# Substitutions in a minibinder against ThiS

The target was the thiamine biosynthesis protein ThiS from Pseudomonadota.

Target sequence: MANVVCAQRLGDVGPLEPATYRGETVRDVLDAAAVDYPRLKNYVLDDQGRVRKHVAIFVGGSMQPRETVLDTVLGDADDLYIMQALSGG

Starting binder sequence: DEEEEREIIKEGIEFFKDLLEELVERAREKHFSGRTRRIIERLIRIARRLLGSLIRKRAHGDINSAEAKRIIRKLAILLDKIDRLIDEAQ

This is the structural model for those sequences.
Amino acid sequence: MANVVCAQRLGDVGPLEPATYRGETVRDVLDAAAVDYPRLKNYVLDDQGRVRKHVAIFVGGSMQPRETVLDTVLGDADDLYIMQALSGG
Amino acid sequence: DEEEEREIIKEGIEFFKDLLEELVERAREKHFSGRTRRIIERLIRIARRLLGSLIRKRAHGDINSAEAKRIIRKLAILLDKIDRLIDEAQ
């Protein structure tokens, strides 16, 4: 179980207040959140399923490398915080 | 592990530089009350100082993991706050 929170710029796309989702990895949690927020994955991921370079993902308050973050295993208390630098990424 | 830390710092610098530049541009384009403008400008100055510190420390190899994580977290919070203030202003 992980809390997902998006920064202000993503306010129309993902949760601005913590929302809890199940998943073993960041990818699994994003997939679960996408059921409630169907535009979230398009804003976070490119056409090849990679994290867009104008997106930053924080796990447990720590920024993670874009290349590996989707496969990061989440602990039960981990928070997932998503920021975007540019609109539409 | 040390190589991963360097990559995170590099990605953070690139990300926050882009975000800060966008926020500065939006702040210049939008009209604010004098009080609100002073607050936003002060926060932008703090953000520039934090980002500059991160860039300088990376260039000199003087940054450790805990310090880098602290600066990156402060930047994330600060830039989101600036973004909220710009969006909320009339």

All structures and outcomes described here were computed rather than measured, and real binding may differ.

## I8W/D18S

Predicted binding dropped sharply with I8W/D18S. In the first helix of the starting binder, Ile8 had rested against target Met63 and Pro65, while Asp18 only grazed target His54 and Ala85. The candidate could not be placed reliably on the target. Tryptophan may have been too bulky for the space isoleucine filled, although the two substitutions were not separated. The starting design remained the current lead.

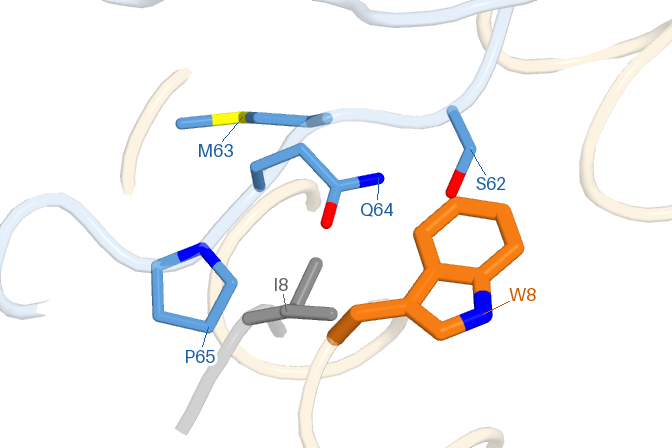
I8W beside target Met63 and Pro65, with the old side chain in gray, the new one in orange and target residues in blue, as in all close-ups. In every panel, a dashed line is a polar contact in that particular model; the text counts only contacts that most of the models share.

## F15Y/L23G

When F15Y/L23G was introduced, the computed verdict was severe impairment. Binder Phe15 had lain across target His54, Val55, Ala56, Met83, Gln84 and Ala85, whereas Leu23 hardly reached target Arg9. No dependable complex emerged. A tyrosine hydroxyl could be costly to bury in that patch, and glycine could have loosened the first helix.

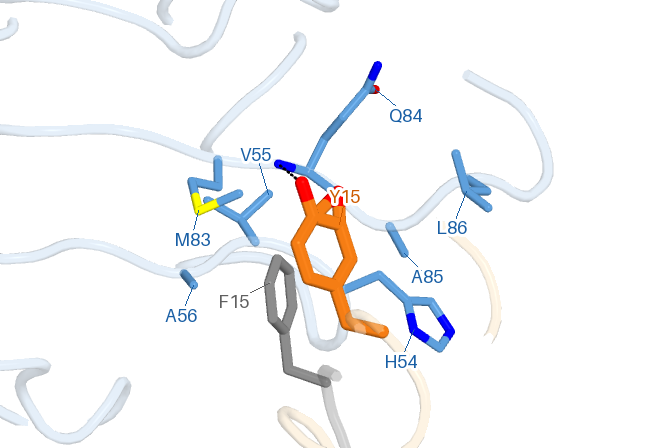
F15Y with target His54 to Ala56 and Met83 to Leu86.

## E22A/R84E

E22A/R84E made for an essentially unchanged binder in the model and was not retained. Binder Ala22 gave up the glutamate's salt bridge to target Arg9 and its contact with Leu86, merely brushing Ser87. In the third helix, Glu84 lay against target Gln8 as arginine had. Neither original charge appeared essential.

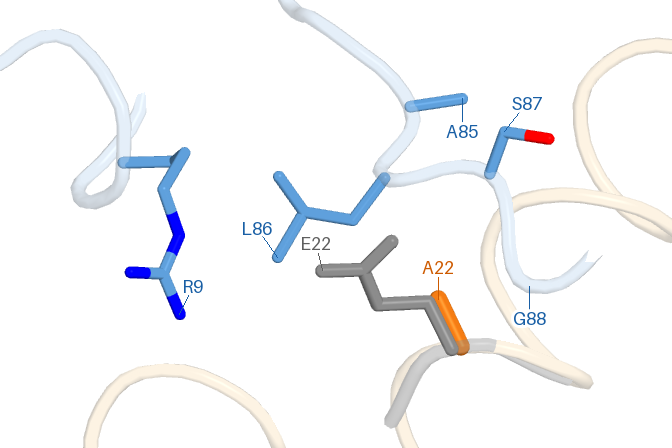
E22A near target Arg9, Leu86 and Ser87.

## G12F/R26Q

The predicted effect of G12F/R26Q, judged against the current lead, was a large reduction in binding. Binder Gly12 had scarcely met target Met63, but Phe12 reached Ala56, Phe58, Met63 and Gln64. Binder Gln26 replaced a like-charge approach to target Arg9 with a hydrogen bond, and Leu19 and Asp83 also gained contacts with that arginine. These gains did not explain the outcome. The added ring may have shifted the first helix, since binder Glu4 lost contact with target Pro65.

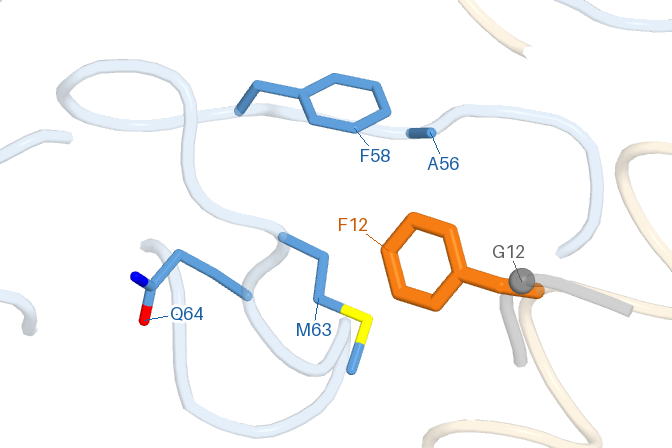
G12F with target Ala56, Phe58, Met63 and Gln64.

## F16I/D83S

Modelling F16I/D83S suggested much poorer binding. Binder Phe16 had made only marginal contact with target Phe58, while Asp83 in the third helix had formed a salt bridge with target Arg9. The candidate's placement was uncertain. Serine cannot supply that charge pair, and isoleucine may have disturbed the binder's own packing, so either could have been responsible.

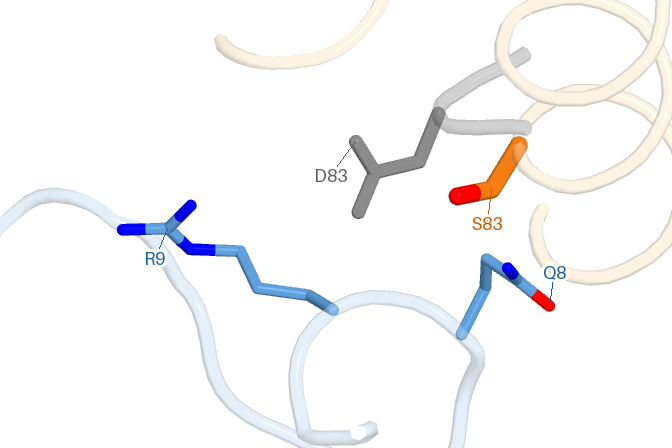
D83S beside target Gln8 and Arg9.

## L19Q/K69G

Given L19Q/K69G, expected binding fell steeply. Binder Leu19 had covered target Ala85, and Lys69 had only skimmed target Ser62. No trustworthy arrangement was obtained. Glutamine put a polar group at a nonpolar contact and glycine may have destabilized the third helix, both plausible liabilities.

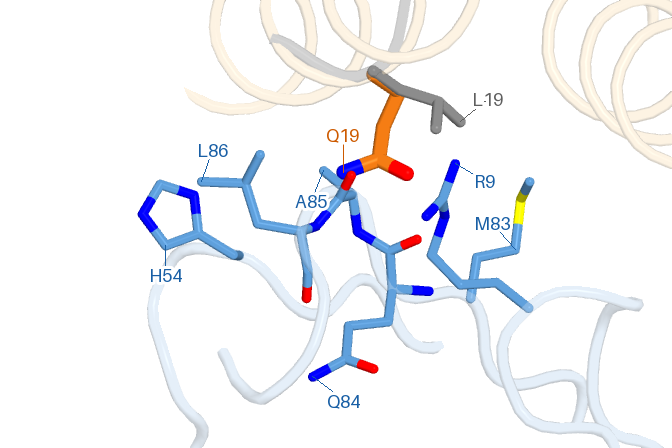
L19Q, laid onto the earlier design's pose, near target Arg9, Met83 and Ala85.

## K69Q/R73W

With K69Q/R73W, the predicted verdict was improvement. Unlike lysine, binder Gln69 settled against target Ser62 and Met63 and hydrogen-bonded to the Met63 backbone. One turn along the helix, Trp73 exchanged the arginine's hydrogen bond to the backbone of target Gly61 for packing against Phe58, Gly61 and Tyr81. Binder Leu19 also gained contact with target Arg9.

A broad indole ring plausibly suited this aromatic surface, although the gain belonged to the pair. The candidate became the current lead, and both substitutions were carried forward.

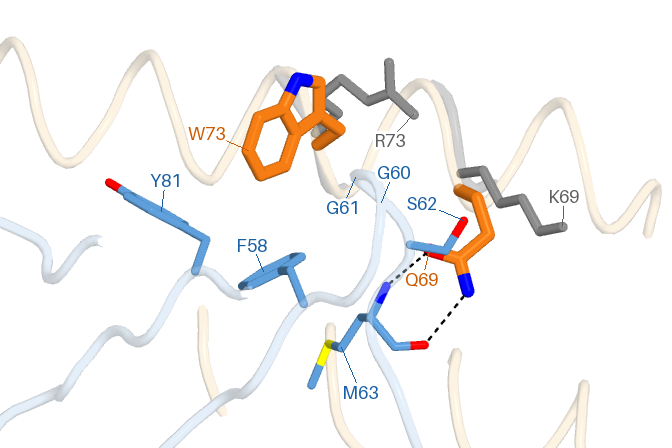
R73W and K69Q with target Phe58, Gly61, Ser62, Met63 and Tyr81.

## L23Y/A76T

L23Y/A76T made for a much worse binder in the prediction. Binder Tyr23, like leucine, hardly reached target Arg9. Thr76 kept the alanine's contacts with target Phe58 and Met83 and added Tyr81. Elsewhere, binder Leu19 moved from target Arg9 to Met83 and Glu22 hydrogen-bonded to the backbone of target Leu86, while Ile8 lost target Met63 and Asp80 lost target Ala7. Changes this widespread suggested that one or both larger side chains had altered how the helices sat.

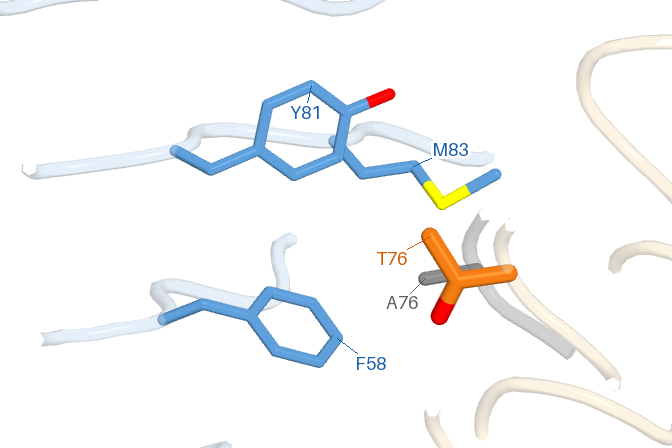
A76T with target Phe58, Tyr81 and Met83.

## E11L/D87V

The computed effect of E11L/D87V was roughly neutral, and the current lead stood. Binder Glu11 had engaged target Arg66 through packing, a salt bridge and a hydrogen bond to its backbone. Leu11 offered only nonpolar contact with Met63 and Arg66, which may have compensated. Binder Val87 lost the aspartate's hydrogen bond to target Gln8, and the salt bridge from binder Glu22 to target Arg9 also disappeared.

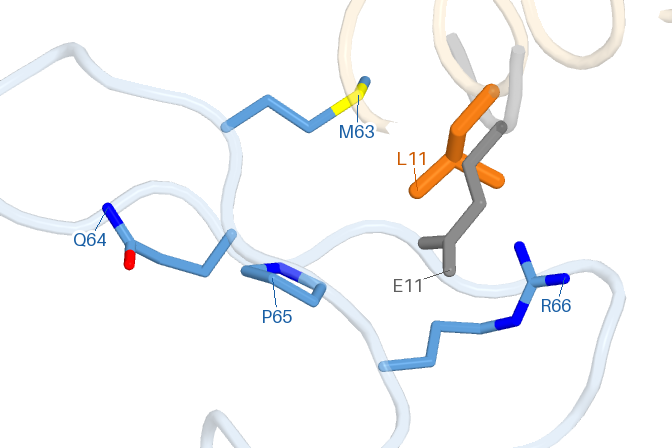
E11L beside target Met63 and Arg66.

## L20Y/D87A

Evaluation of L20Y/D87A suggested unchanged binding, so the pair was not kept. Binder position 20 had no persistent target contact as either leucine or tyrosine. Ala87 gave up the hydrogen bond to target Gln8, and binder Leu19 slipped away from target Arg9. As with valine at position 87, the Gln8 bond appeared dispensable.

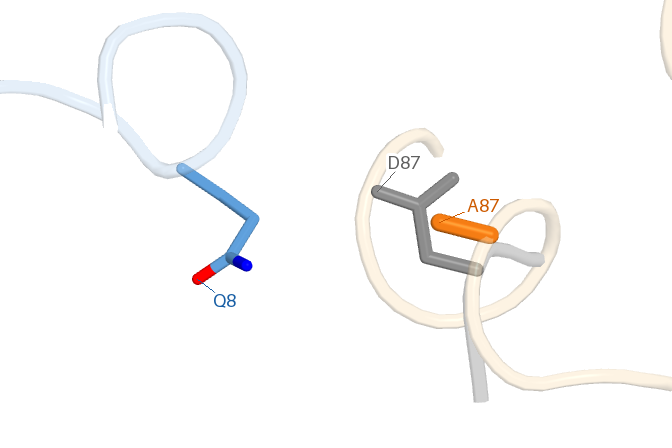
D87A near target Gln8.

## I72R/A76N

Predicted binding dropped heavily with I72R/A76N. Binder Ile72 had lain against target Phe58 and Met63, and Ala76 against Phe58 and Met83. The model found no convincing complex. Both substitutions put larger, polar groups on a hydrophobic surface, where they would probably shed water without finding replacement partners.

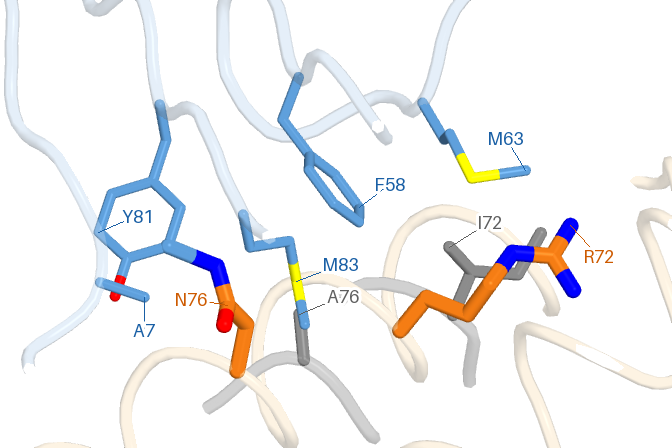
A76N and I72R with target Phe58, Met63 and Met83.

## F15L/Q69N

Introducing F15L/Q69N brought a computed verdict of major impairment. Binder Leu15 retained target His54 and Ala85 but lost Val55, Ala56, Met83 and Gln84. The shorter Asn69 touched and hydrogen-bonded to target Ser62 but no longer reached Met63, and binder Leu19 lost target Arg9. Incomplete coverage of the phenylalanine's patch was a likely contributor, though it was not tested alone.

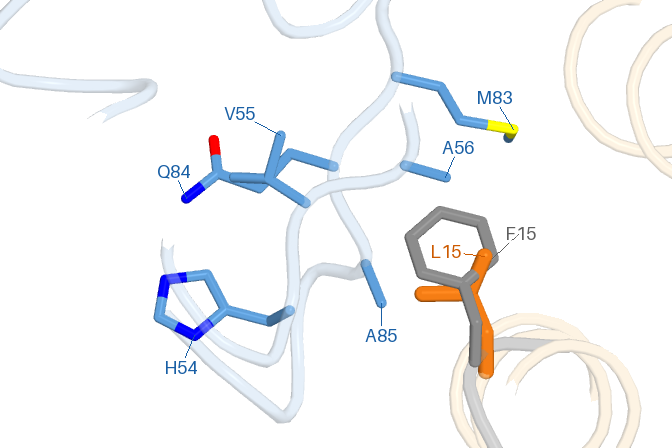
F15L with target His54 to Ala56 and Met83 to Ala85.

## G12R/A76W

G12R/A76W was predicted to make a far worse binder. Both substitutions replaced very small binder residues facing the target: Gly12 near Met63, and Ala76 against Phe58 and Met83. No reliable binding geometry resulted. Crowding was a reasonable inference, consistent with the earlier candidates that enlarged either position.

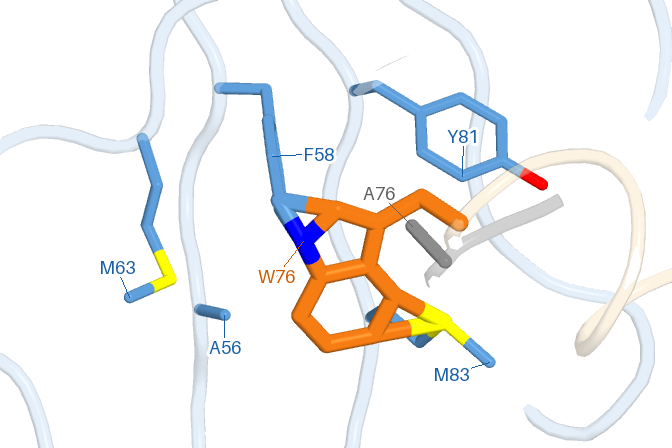
A76W among target Ala56, Phe58, Met63, Tyr81 and Met83.

## F16W/A76G

The modelled effect of F16W/A76G was a large reduction in binding, and the complex was again poorly defined. Glycine removed the binder methyl group that had met target Phe58 and Met83, and it also tends to weaken helices. Tryptophan enlarged binder Phe16, which had only brushed target Phe58. Position 76 may have required a close fit, although each of its replacements came with a second substitution.

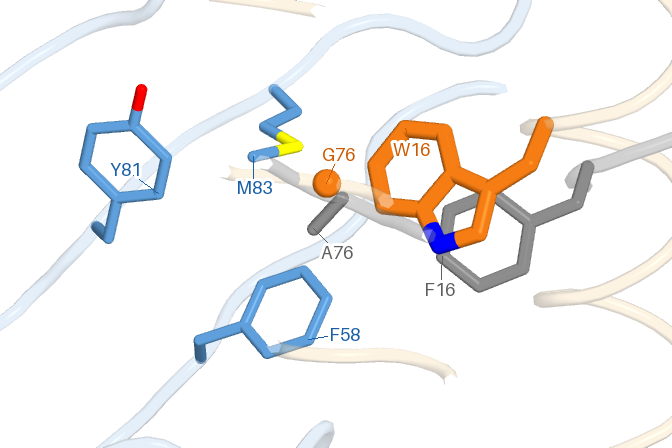
A76G and F16W with target Phe58, Tyr81 and Met83.

## E4K/Q69R

Modelling E4K/Q69R suggested about the same binding, and the current lead was kept. Binder Lys4 rested on target Pro65 as glutamate had, despite the reversed charge. Arg69 lost the glutamine's contacts with target Met63 and only grazed Ser62. Those contacts therefore seemed optional, hinting that Trp73 had supplied much of the earlier gain.

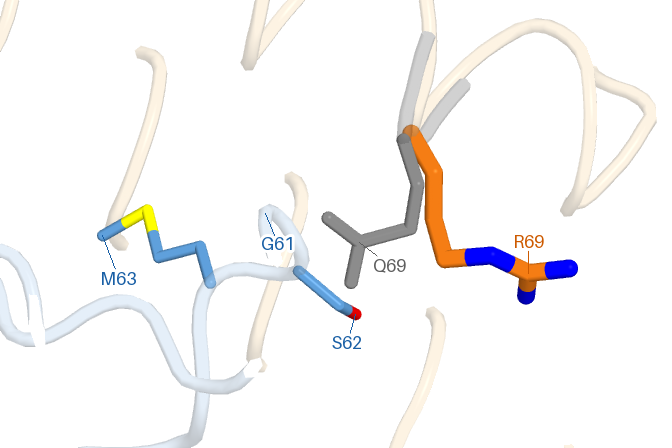
Q69R near target Gly61, Ser62 and Met63.

## E11Q/R84K

Given E11Q/R84K, predicted binding rose. Binder Gln11 gave up the salt bridge to target Arg66, kept the packing and backbone hydrogen bond there, and added a hydrogen bond to target Glu67. Lys84 contacted target Gln8 as arginine had. A neutral amide, able to donate and accept hydrogen bonds, may have suited these adjacent opposite charges, although its contribution was not isolated. The candidate became the current lead despite a new like-charge approach between binder Glu7 and target Glu67.

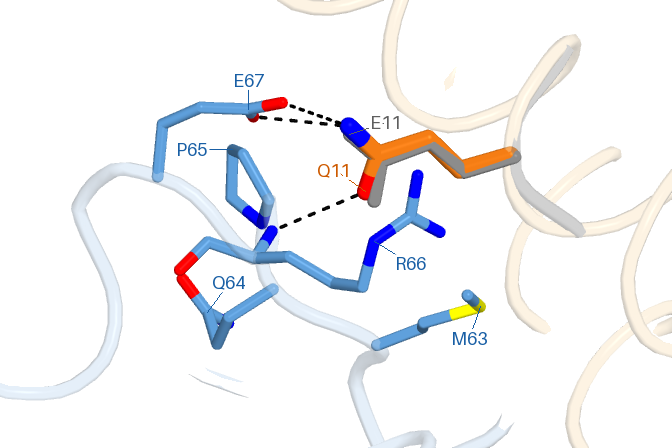
E11Q beside target Arg66 and Glu67.

## R26E/K30A

When R26E/K30A was introduced, the expected verdict was improvement. Binder Arg26 had placed a positive charge near target Arg9, and Glu26 converted that repulsion into a salt bridge. Position 30, in a binder loop, had no lasting target contact as lysine or alanine. The charge reversal was thus the likelier cause, though an indirect effect of Ala30 remained possible. Both substitutions entered the current lead.

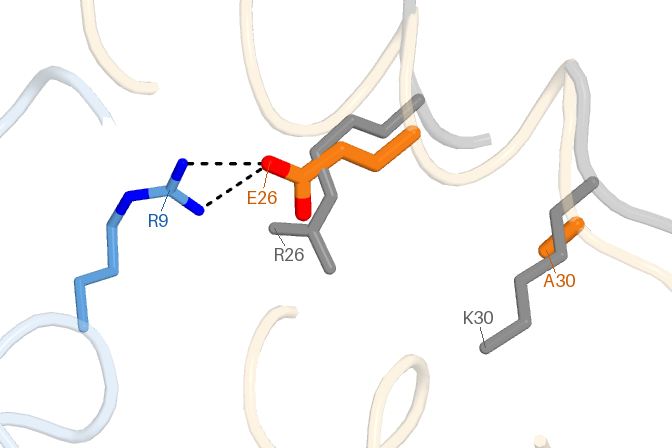
R26E and K30A with target Arg9.

## E22N/E29A

E22N/E29A made for an effectively unchanged binder in the model and was not adopted. By this stage binder Glu22 only skimmed target Arg9, Ala85 and Ser87, and Asn22 formed a hydrogen bond to the Ala85 backbone. Binder position 29 had no stable target contact before or after. The new bond may simply have replaced one to water.

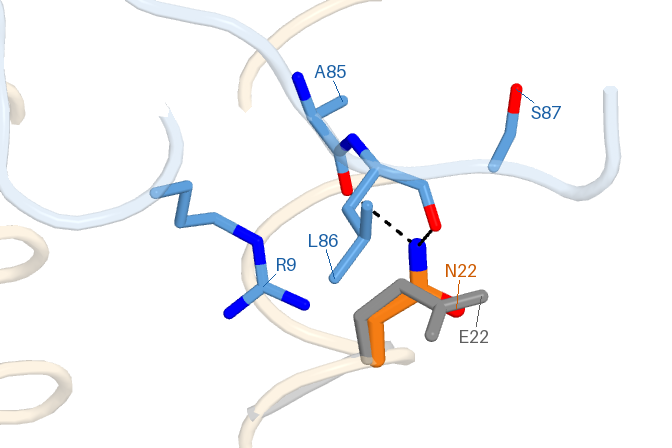
E22N near target Arg9, Ala85 and Ser87.

## Final design and interface requirements

The best design carried E11Q/R26E/K30A/K69Q/R73W/R84K. Its predicted binding was far better than that of the starting design, and its interface was modelled with confidence.

Final binder sequence: DEEEEREIIKQGIEFFKDLLEELVEEAREAHFSGRTRRIIERLIRIARRLLGSLIRKRAHGDINSAEAQRIIWKLAILLDKIDKLIDEAQ

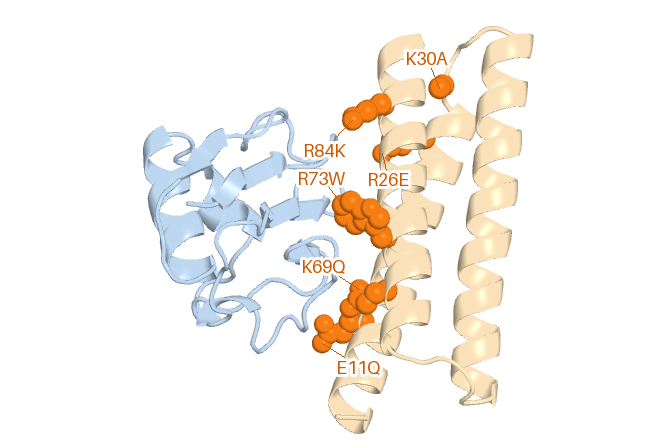
The final complex, with the target in pale blue, the binder in pale orange and side chains that differ from the start as orange spheres.

Because substitutions came in pairs, preferences at single positions remained inferences. The predictions favored a closely fitted hydrophobic center: binder Phe15 across target His54 to Ala56 and Met83 to Ala85, Ile72 and Ala76 against target Phe58 and its neighboring methionines, and aromatic Trp73 over target Phe58 and Tyr81. Nonpolar binder Ile8 and Leu19 flanked this center, on target Pro65 and Ala85 respectively.

At the rim, the predictions favored acidic binder residues at 26 and 83 facing target Arg9, and a neutral amide at 11 beside target Arg66 and Glu67. Binder positions 4, 20, 22, 29, 84 and 87 tolerated change, and position 69 accepted glutamine or arginine.

The predictions argued against enlarging binder Gly12 or Ile8, replacing Phe15, Phe16, Leu23 or Ala76, putting glycine into the helices, or bringing polar side chains onto the target's hydrophobic face.